The nanobody covered a patch of a bacterial aconitate isomerase where helices, strands and loops meet, and where exposed leucines lie among lysines and acidic side chains. All structures and outcomes here were computational, with a model's prediction rather than an assay deciding each comparison.

Target: MKMLLRSVRLVIWSMAFLALTSLASAAEINVVSSGGFAAAYKALAPEFEKATGNTLKSAWGPSMGDTHNAIPQRLERGEPIDVVIMVGNSLDKLVKEGKVDPSSTVLLARSKIALAVRAGAPAPDIATVDALKQTMLKAKSIAYSDSASGTYIAKVMIPKLGLADALKDKARMIPAEPVGKVVARGEAEIGFQQLSELKPVEGILIVGLIPDAVQEVTLFSAGVVKGAKNPEGAKALLKYLASPQSAKVIDDTGLEAANH

Starting nanobody: QVQLQESGGGLVQAGGSLRLSCAASGTLDSDYIRGWYRQAPGKERELVAGIRSNGRTVYADSVKGRFTISRDNAKNTVYLQMNSLKPEDTAVYYCAVQNLLIRRGRPLPFYWGQGTQVTVSS

Modelled complex:
């Protein structure tokens, strides 16, 4: 009689433990986001995980280019990814290549480029195109991103302003690091990046947006990867990120949410 | 729309102290930086101190350790405590708010007070 009661208790405990481990087997959603949406994503992720019971496994990388962490490179080598969050025109290329489900794509936010200096440094004038031009000419060093904002600064804005020769030896791309951290250390006098990527950085002053006449609005969009292991969880995440309830959180990171 | 009212300027001897106040009317956005700029005759307007909506502060190198920015959210007011004043601190001090949100069809708005004179005599 005592051995039977002990065996029944062990079985009940084992079944309860197995049931708890089965219920704790949460579905994972693998997400890769570009840096411009990263602050918004990090702010929104905990409530999504709590509300749905899904686990978000997150990685970061630029929307374009050939670096190891770039979203197109991750997909080409077959990394297990359910959701990509990236610059809209790069997402469109992945859709055309058959790598992202075209019915899943959604615009999340609009983004603008800002200029920062080290906190404690004098703030330069950037209110007009001419003021920005003079500020760039006077700066000892200039940093820009390895992504959409830096590509625009280096390949479009600088040449359009006639500054290519003047800035040749003092303007540089910052690989794999937030531009604001380089500026905060004093390793560049001024830095350009998306406002959303500058705002989380300590030790800088955001001087303002660059003037509208030389501004580039960047779209951040998301999509479900073809062959996603958790397509239903991925779709739920996209619906949440694009919802009006997420809009204030997205705005607070220095983006303009697409759906208010 | 935000309106800003400065007070507390005046004439003071070198080594003395002043406290500036800036009351805001209207509704501030959820993310902003409030603070003071100053402009001496013949010079460009420069940041003196700022306090962000999350409470983080920034100071110009020239005022670090001498000036302290603080706020009272209930009164919608920021303060600049200016100690160990020098003749070089003589300027018009402008209260300012920079909105750090992008909204559809709106730039990052910058709002200015009318300014208050601070004069430090030697």
């Amino acid at each position: 009689m005592k051995m039977l009661l002990r065996s029944v208790r062990l079985v009940i405990w084992s079944m309860a433990f197995l049931a708890l481990t089965s219920l704790a087997s949460a579905a994972e959603i693998n997400v890769v986001s570009s840096g411009g949406f990263a602050a918004a994503y990090k702010a929104l992720a905990p409530e999504f995980e709590k509300a749905t019971g899904n686990t978000l496994k997150s990685a970061w990388g630029p929307s374009m280019g050939d670096t190891h962490n770039a979203i197109p490179q991750r997909l080409e080598r077959g990394e297990p990814i359910d959701v990509v969050i990236m610059v809209g025109n790069s997402l469109d290329k992945l859709v055309k290549e058959g790598k992202v489900d075209p019915s899943s794509t959604v615009l999340l936010a609009r983004s603008k480029i800002a200029l920062a200096v080290r906190a404690g440094a004098p703030a330069p004038d950037i209110a007009t195109v001419d003021a920005l031009k003079q500020t760039m000419l006077k700066a000892k060093s200039i940093a820009y991103s390895d992504s959409a904002s830096g590509t625009y600064i280096a390949k479009v804005m600088i040449p359009k302003l006639g500054l290519a020769d003047a800035l040749k030896d003092k303007a540089r791309m910052i690989p794999a690091e937030p531009v604001g951290k380089v500026v905060a250390r004093g390793e560049a006098e001024i830095g350009f990046q998306q406002l959303s990527e500058l705002k989380p950085v300590e030790g800088i002053l955001i001087v303002g947006l660059i003037p509208d006449a030389v501004q580039e609005v960047t779209l951040f969009s998301a999509g479900v990867v073809k062959g996603a292991k958790n397509p239903e969880g991925a779709k739920a995440l996209l619906k949440y990120l694009a919802s009006p309830q997420s809009a204030k959180v997205i705005d607070d990171t220095g983006l303009e949410a697409a759906n208010h | 729309q935000v309106q800003l009212q400065e007070s507390g300027g005046g004439l003071v001897q070198a080594g003395g102290s002043l406290r500036l106040s800036c009351a805001a009317s209207g509704t501030l956005d959820s993310d902003y930086i409030r603070g003071w700029y100053r402009q001496a005759p013949g010079k460009e307007r420069e940041l003196v101190a700022g306090i962000r909506s999350n409470g983080r502060t920034v100071y110009a190198d020239s005022v670090k350790g001498r000036f302290t920015i603080s706020r009272d959210n209930a009164k919608n007011t920021v303060y600049l405590q200016m100690n160990s004043l020098k003749p070089e601190d003589t300027a018009v001090y402008y209260c300012a708010v920079q909105n750090l949100l992008i909204r559809r069809g709106r730039p990052l708005p910058f709002y200015w007070g009318q300014g208050t004179q601070v004069t430090v005599s030697s």

Numbering is sequential along each chain, not an antibody scheme. Every edit was in the binder, and each mutant was compared with the parent sequence, the best design up to that point.

## Mutant 1: positions 30 and 108

With tyrosine in place of Ser30 and isoleucine in place of Leu108, predicted affinity fell sharply. Ser30 in CDR1 had hydrogen-bonded to target Asp252, while Leu108 in CDR3 had rested against target Leu195 and Leu209. The mutant had no reliable binding pose, and either edit could have been responsible.

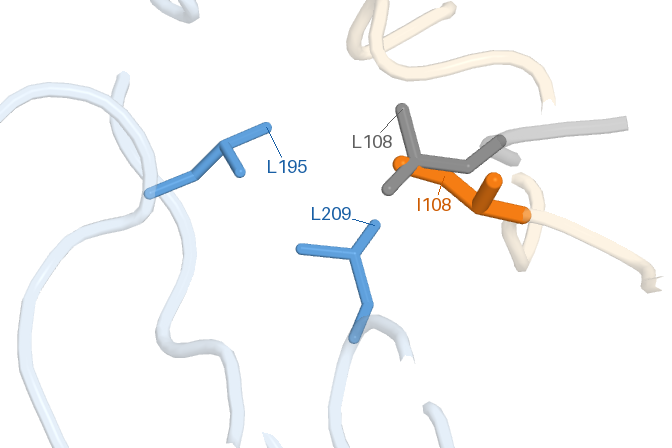
Isoleucine in place of Leu108 near target Leu195 and Leu209, with the old side chain gray, the new one orange and target residues blue. Each close-up shows one of several predicted models, with close polar atoms joined by dashes; the text goes by what most predictions agree on, which may be fewer bonds.

## Mutant 2: positions 101 and 102

Tyrosine in place of Leu101 and phenylalanine in place of Ile102 brought a steep fall in predicted affinity. In CDR3, Leu101 had touched target Asp252, and Ile102 had nestled against target Lys112, Leu195 and Gly254. Two rings may have been too bulky, but the mutant's placement was too uncertain to tell.

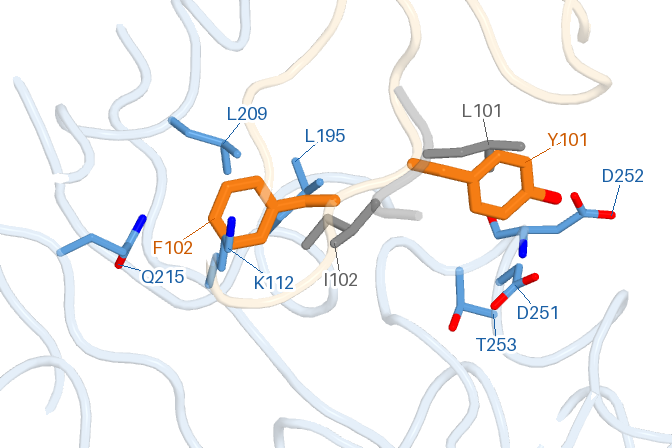
Tyrosine at 101 and phenylalanine at 102, overlaid on the parent's pose near target Lys112, Leu195 and Asp252.

## Mutant 3: position 99

Aspartate in place of Asn99 raised predicted affinity. Neither side chain made lasting target contact from this CDR3 position, so the effect was probably indirect. Elsewhere, binder Asp29 gained a salt bridge and Ser30 a hydrogen bond to target Lys248, while binder Pro107 met target Leu209. This became the parent sequence.

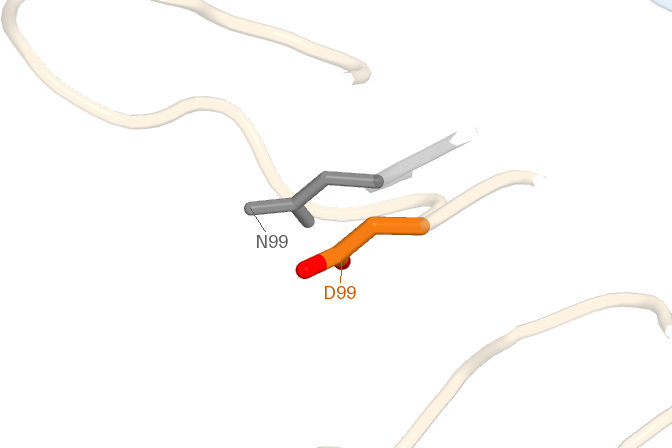
Aspartate in place of Asn99, with no target residue close enough to draw.

## Mutant 4: position 109

Predicted affinity fell with arginine in place of Pro109. Neither residue steadily touched the target, but CDR3 neighbours Pro107 and Leu108 both lost their packing against target Leu209. In this background, the rigid proline may have helped position them.

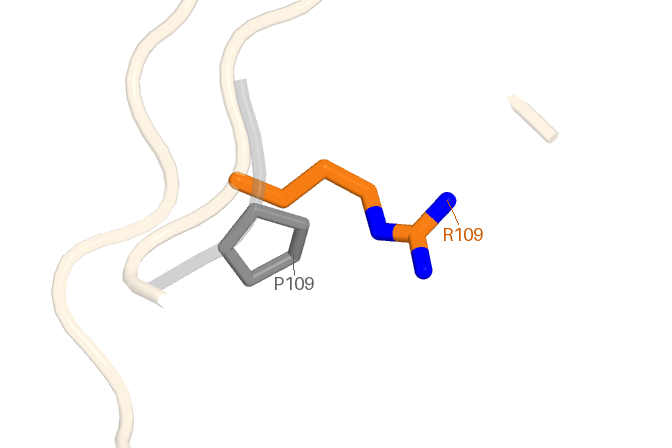
Arginine in place of Pro109, with no target residue nearby.

## Mutant 5: positions 30 and 108

Proline in place of Ser30, together with phenylalanine in place of Leu108, sent predicted affinity far down. No dependable pose emerged. Proline lacks the hydroxyl serine had offered target Lys248 and Asp252, and a ring may have fitted poorly against target Leu195, Gly208 and Leu209, but these effects could not be separated.

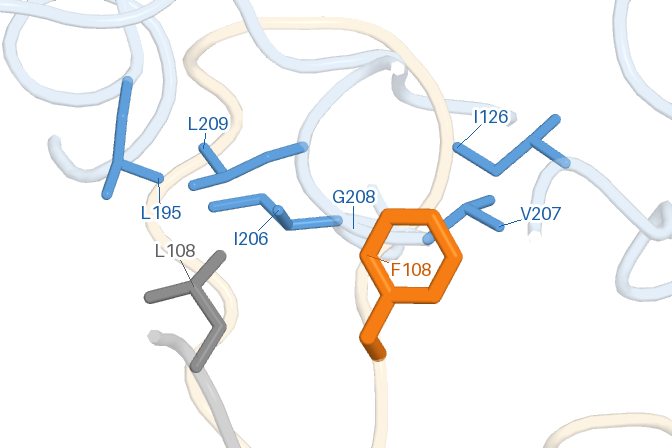
Phenylalanine in place of Leu108, overlaid on the parent's pose near target Leu195, Gly208 and Leu209.

## Mutant 6: position 52

Tyrosine in place of Arg52 lowered predicted affinity greatly. This CDR2 arginine had hydrogen-bonded to the backbone of target Lys199, despite sitting near that lysine's positive charge. The mutant could not be placed with confidence, suggesting that arginine's reach and hydrogen bond outweighed the repulsion.

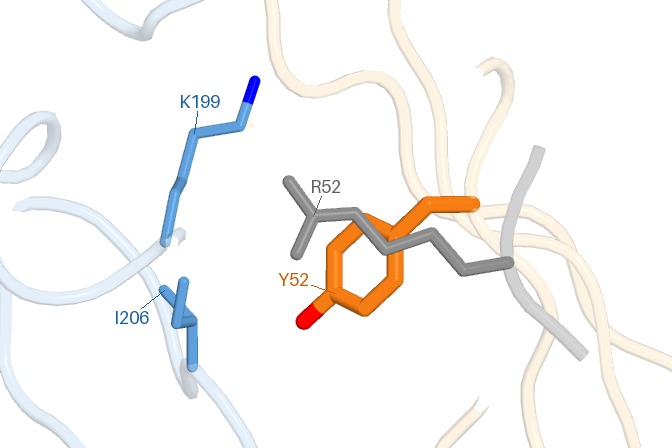
Tyrosine in place of Arg52 near target Lys199 and Ile206.

## Mutant 7: positions 34 and 107

With methionine in place of Arg34 and threonine in place of Pro107, predicted affinity rose. Position 34 in CDR1 had no persistent contact either way, and threonine lay against target Leu209 as proline had. Binder Gln98 gained a hydrogen bond to the backbone of target Val207 and binder Asp61 reached target Gly120, although the bonds to target Lys248 disappeared. Neither edit could be credited alone, and both entered the parent sequence.

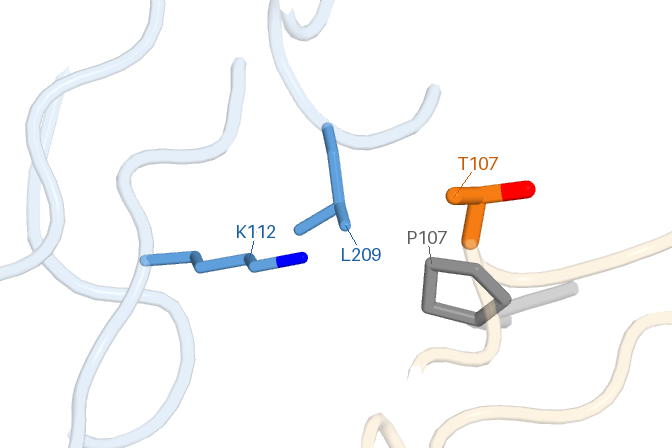
Threonine in place of Pro107 near target Lys112 and Leu209.

## Mutant 8: positions 31 and 109

Serine in place of Asp31 and arginine in place of Pro109 produced a rise in predicted affinity. In CDR1, a salt bridge to target Lys199 became a hydrogen bond, while position 109 still had no steady partner. Binder Arg56 lost its salt bridge to target Glu202, but the framework engaged more: Tyr37 met target Leu205, Glu44 met target Pro122, and Arg45 bonded backbone to backbone with target Ala123.

Both edits were carried forward. Arg109 had been unfavourable alone in an earlier parent, so its effect may depend on context, or Ser31 may have outweighed it.

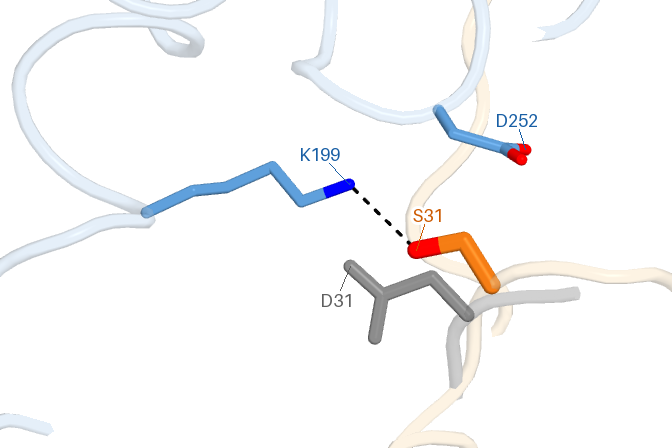
Serine in place of Asp31 near target Lys199 and Asp252.

## Mutant 9: position 102

Predicted affinity dropped with tryptophan in place of Ile102. The indole kept most of isoleucine's partners, reached target Arg110 and Ser111, and hydrogen-bonded to the backbone of target Gly254. However, binder Arg104 lost its backbone hydrogen bond to target Glu256, so the larger ring probably displaced part of CDR3.

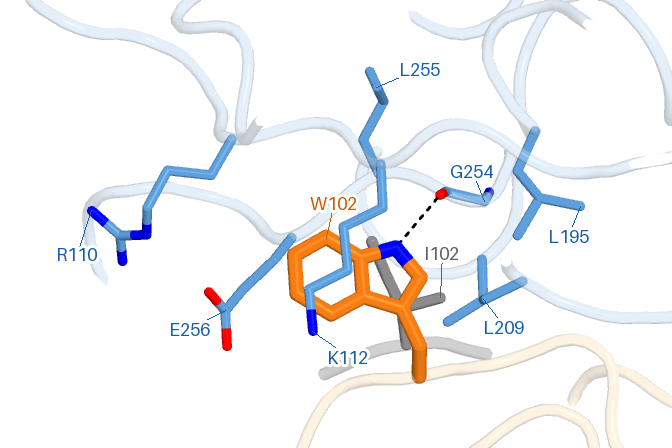
Tryptophan in place of Ile102 among target Arg110, Lys112, Gly254 and Glu256.

## Mutant 10: position 54

Aspartate in place of Asn54 made predicted affinity fall. This CDR2 position had no stable target contact before or after. Binder Ser30 regained target Lys248, but framework residues Arg45, Glu46 and Leu47 lost their hold on target Gly120 and Ala123. The contacts did not explain how the added charge caused this.

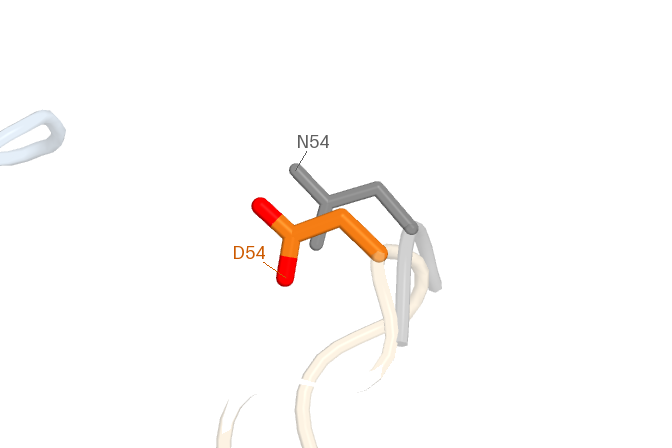
Aspartate in place of Asn54, with no target residue within drawing range.

## Mutant 11: position 30

Histidine in place of Ser30 caused a large fall in predicted affinity. Histidine still hydrogen-bonded to target Asp252, but the pose shifted. Binder Tyr32 and Arg56 gained packing, while Ser31, Tyr37 and Glu44 lost target Lys199, Leu205 and Pro122, respectively. Small size apparently mattered here as well as hydrogen bonding.

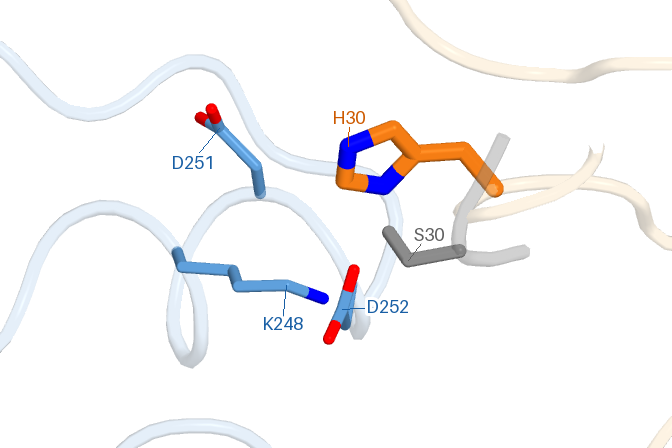
Histidine in place of Ser30 near target Lys248, Asp251 and Asp252.

## Mutant 12: positions 30 and 59

Predicted affinity plunged with valine in place of Ser30 and aspartate in place of Tyr59. Valine could not supply serine's hydrogen bond to target Asp252, whereas Tyr59 in CDR2 had only grazed target Ala119. That made position 30 the likelier cause, although paired edits and an unresolved pose left it unproven.

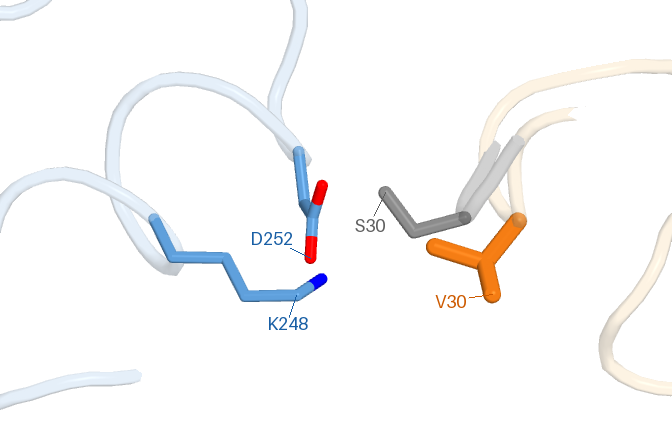
Valine in place of Ser30 near target Lys248 and Asp252.

## Mutant 13: positions 52 and 108

Tryptophan in place of both Arg52 and Leu108 left predicted affinity far lower. No trustworthy pose was found. Arginine had gripped target Lys199, and leucine had covered target Leu195, Gly208 and Leu209. Since a ring at 52 had already been costly alone, this said little about position 108.

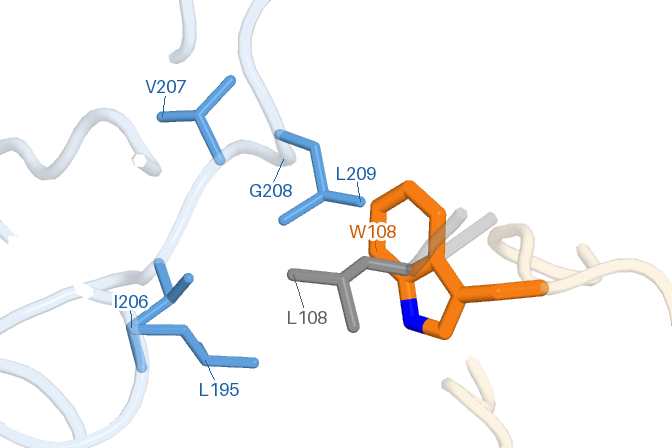
Tryptophan in place of Leu108, overlaid on the parent's pose near target Leu195, Gly208 and Leu209.

## Mutant 14: positions 101 and 103

With phenylalanine in place of Leu101 and tyrosine in place of Arg103, predicted affinity fell. Position 101 only brushed the target either way. Tyrosine still lay against target Asp251, but lacked arginine's salt bridge to it and its packing against target Glu256. Losing a positive charge beside these acids was the likelier cause, though it was not tested alone.

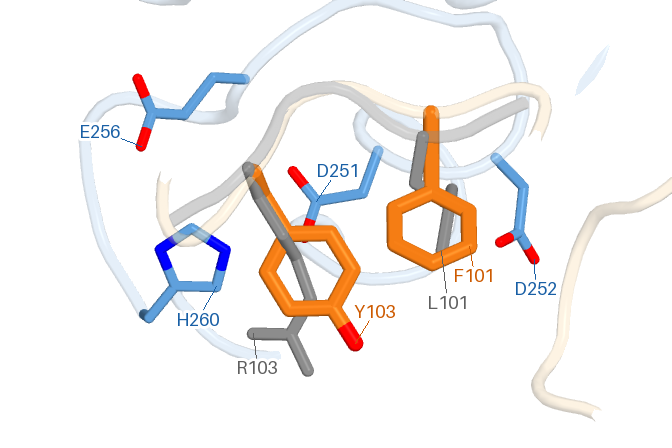
Tyrosine at 103 and phenylalanine at 101 near target Asp251, Asp252 and Glu256.

## Mutant 15: position 110

Isoleucine in place of Phe110 cut predicted affinity severely. The CDR3 ring had only skimmed target Leu205, Ile206 and Val207, and isoleucine made no steady contact. Binder Arg103 gained target His260, but framework residues 45 to 47 released target Gly120 and Ala123. The ring may have supported the arrangement of CDR3 and framework.

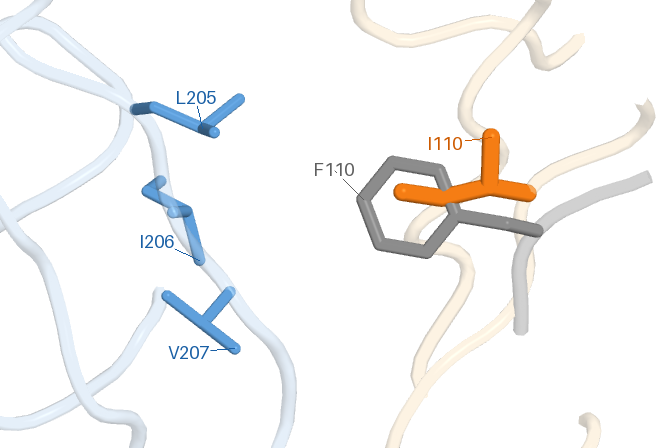
Isoleucine in place of Phe110 near target Leu205, Ile206 and Val207.

## Mutant 16: position 106

Histidine in place of Arg106 left predicted affinity essentially unchanged. Only a glancing CDR3 contact with target Leu209 was lost, and the parent sequence was retained.

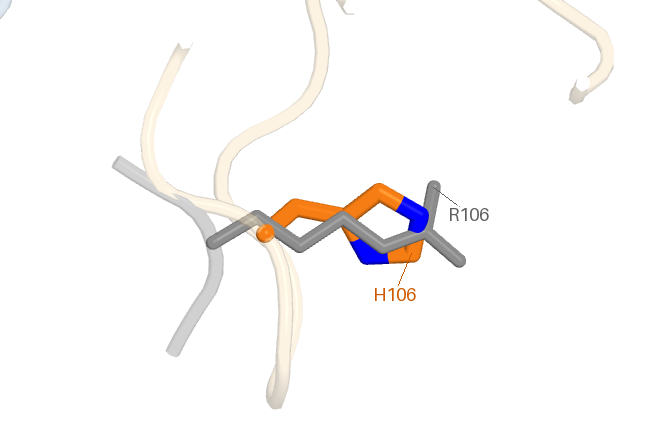
Histidine in place of Arg106, with no target residue close enough to show.

## What the target wants

The best design was mutant 8, carrying Ser31, Met34, Asp99, Thr107 and Arg109. Its predicted affinity was far above that of the starting nanobody, and its interface was modelled with confidence.

Final sequence: QVQLQESGGGLVQAGGSLRLSCAASGTLDSSYIMGWYRQAPGKERELVAGIRSNGRTVYADSVKGRFTISRDNAKNTVYLQMNSLKPEDTAVYYCAVQDLLIRRGRTLRFYWGQGTQVTVSS

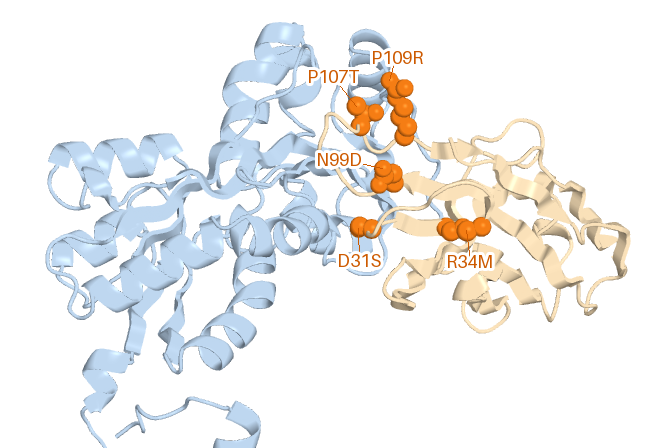
The final complex, with the target pale blue, the binder pale orange and side chains differing from the start as orange spheres.

The predictions favoured a small hydrogen-bonding serine at binder position 30, facing target Asp252. Target Lys199 was held by binder Ser31, Arg52 and the backbone of Leu100, with arginine preferred over a ring at 52. In CDR3, they favoured aliphatic Ile102 against target Lys112 and Leu209, and probably a positive charge at 103 for target Asp251. Leu108 suited the hydrophobic patch at target Leu195 and Leu209, although it was never edited alone.

They also favoured keeping aromatic Phe110 and the framework contacts, particularly the backbone bonds from binder Arg45 and Leu47 to target Ala123 and Gly120. The changes to avoid were larger side chains at 30, rings at 52 or 102, and aspartate at 54. Predicted gains came with edits around the main contacts that left these anchors in place.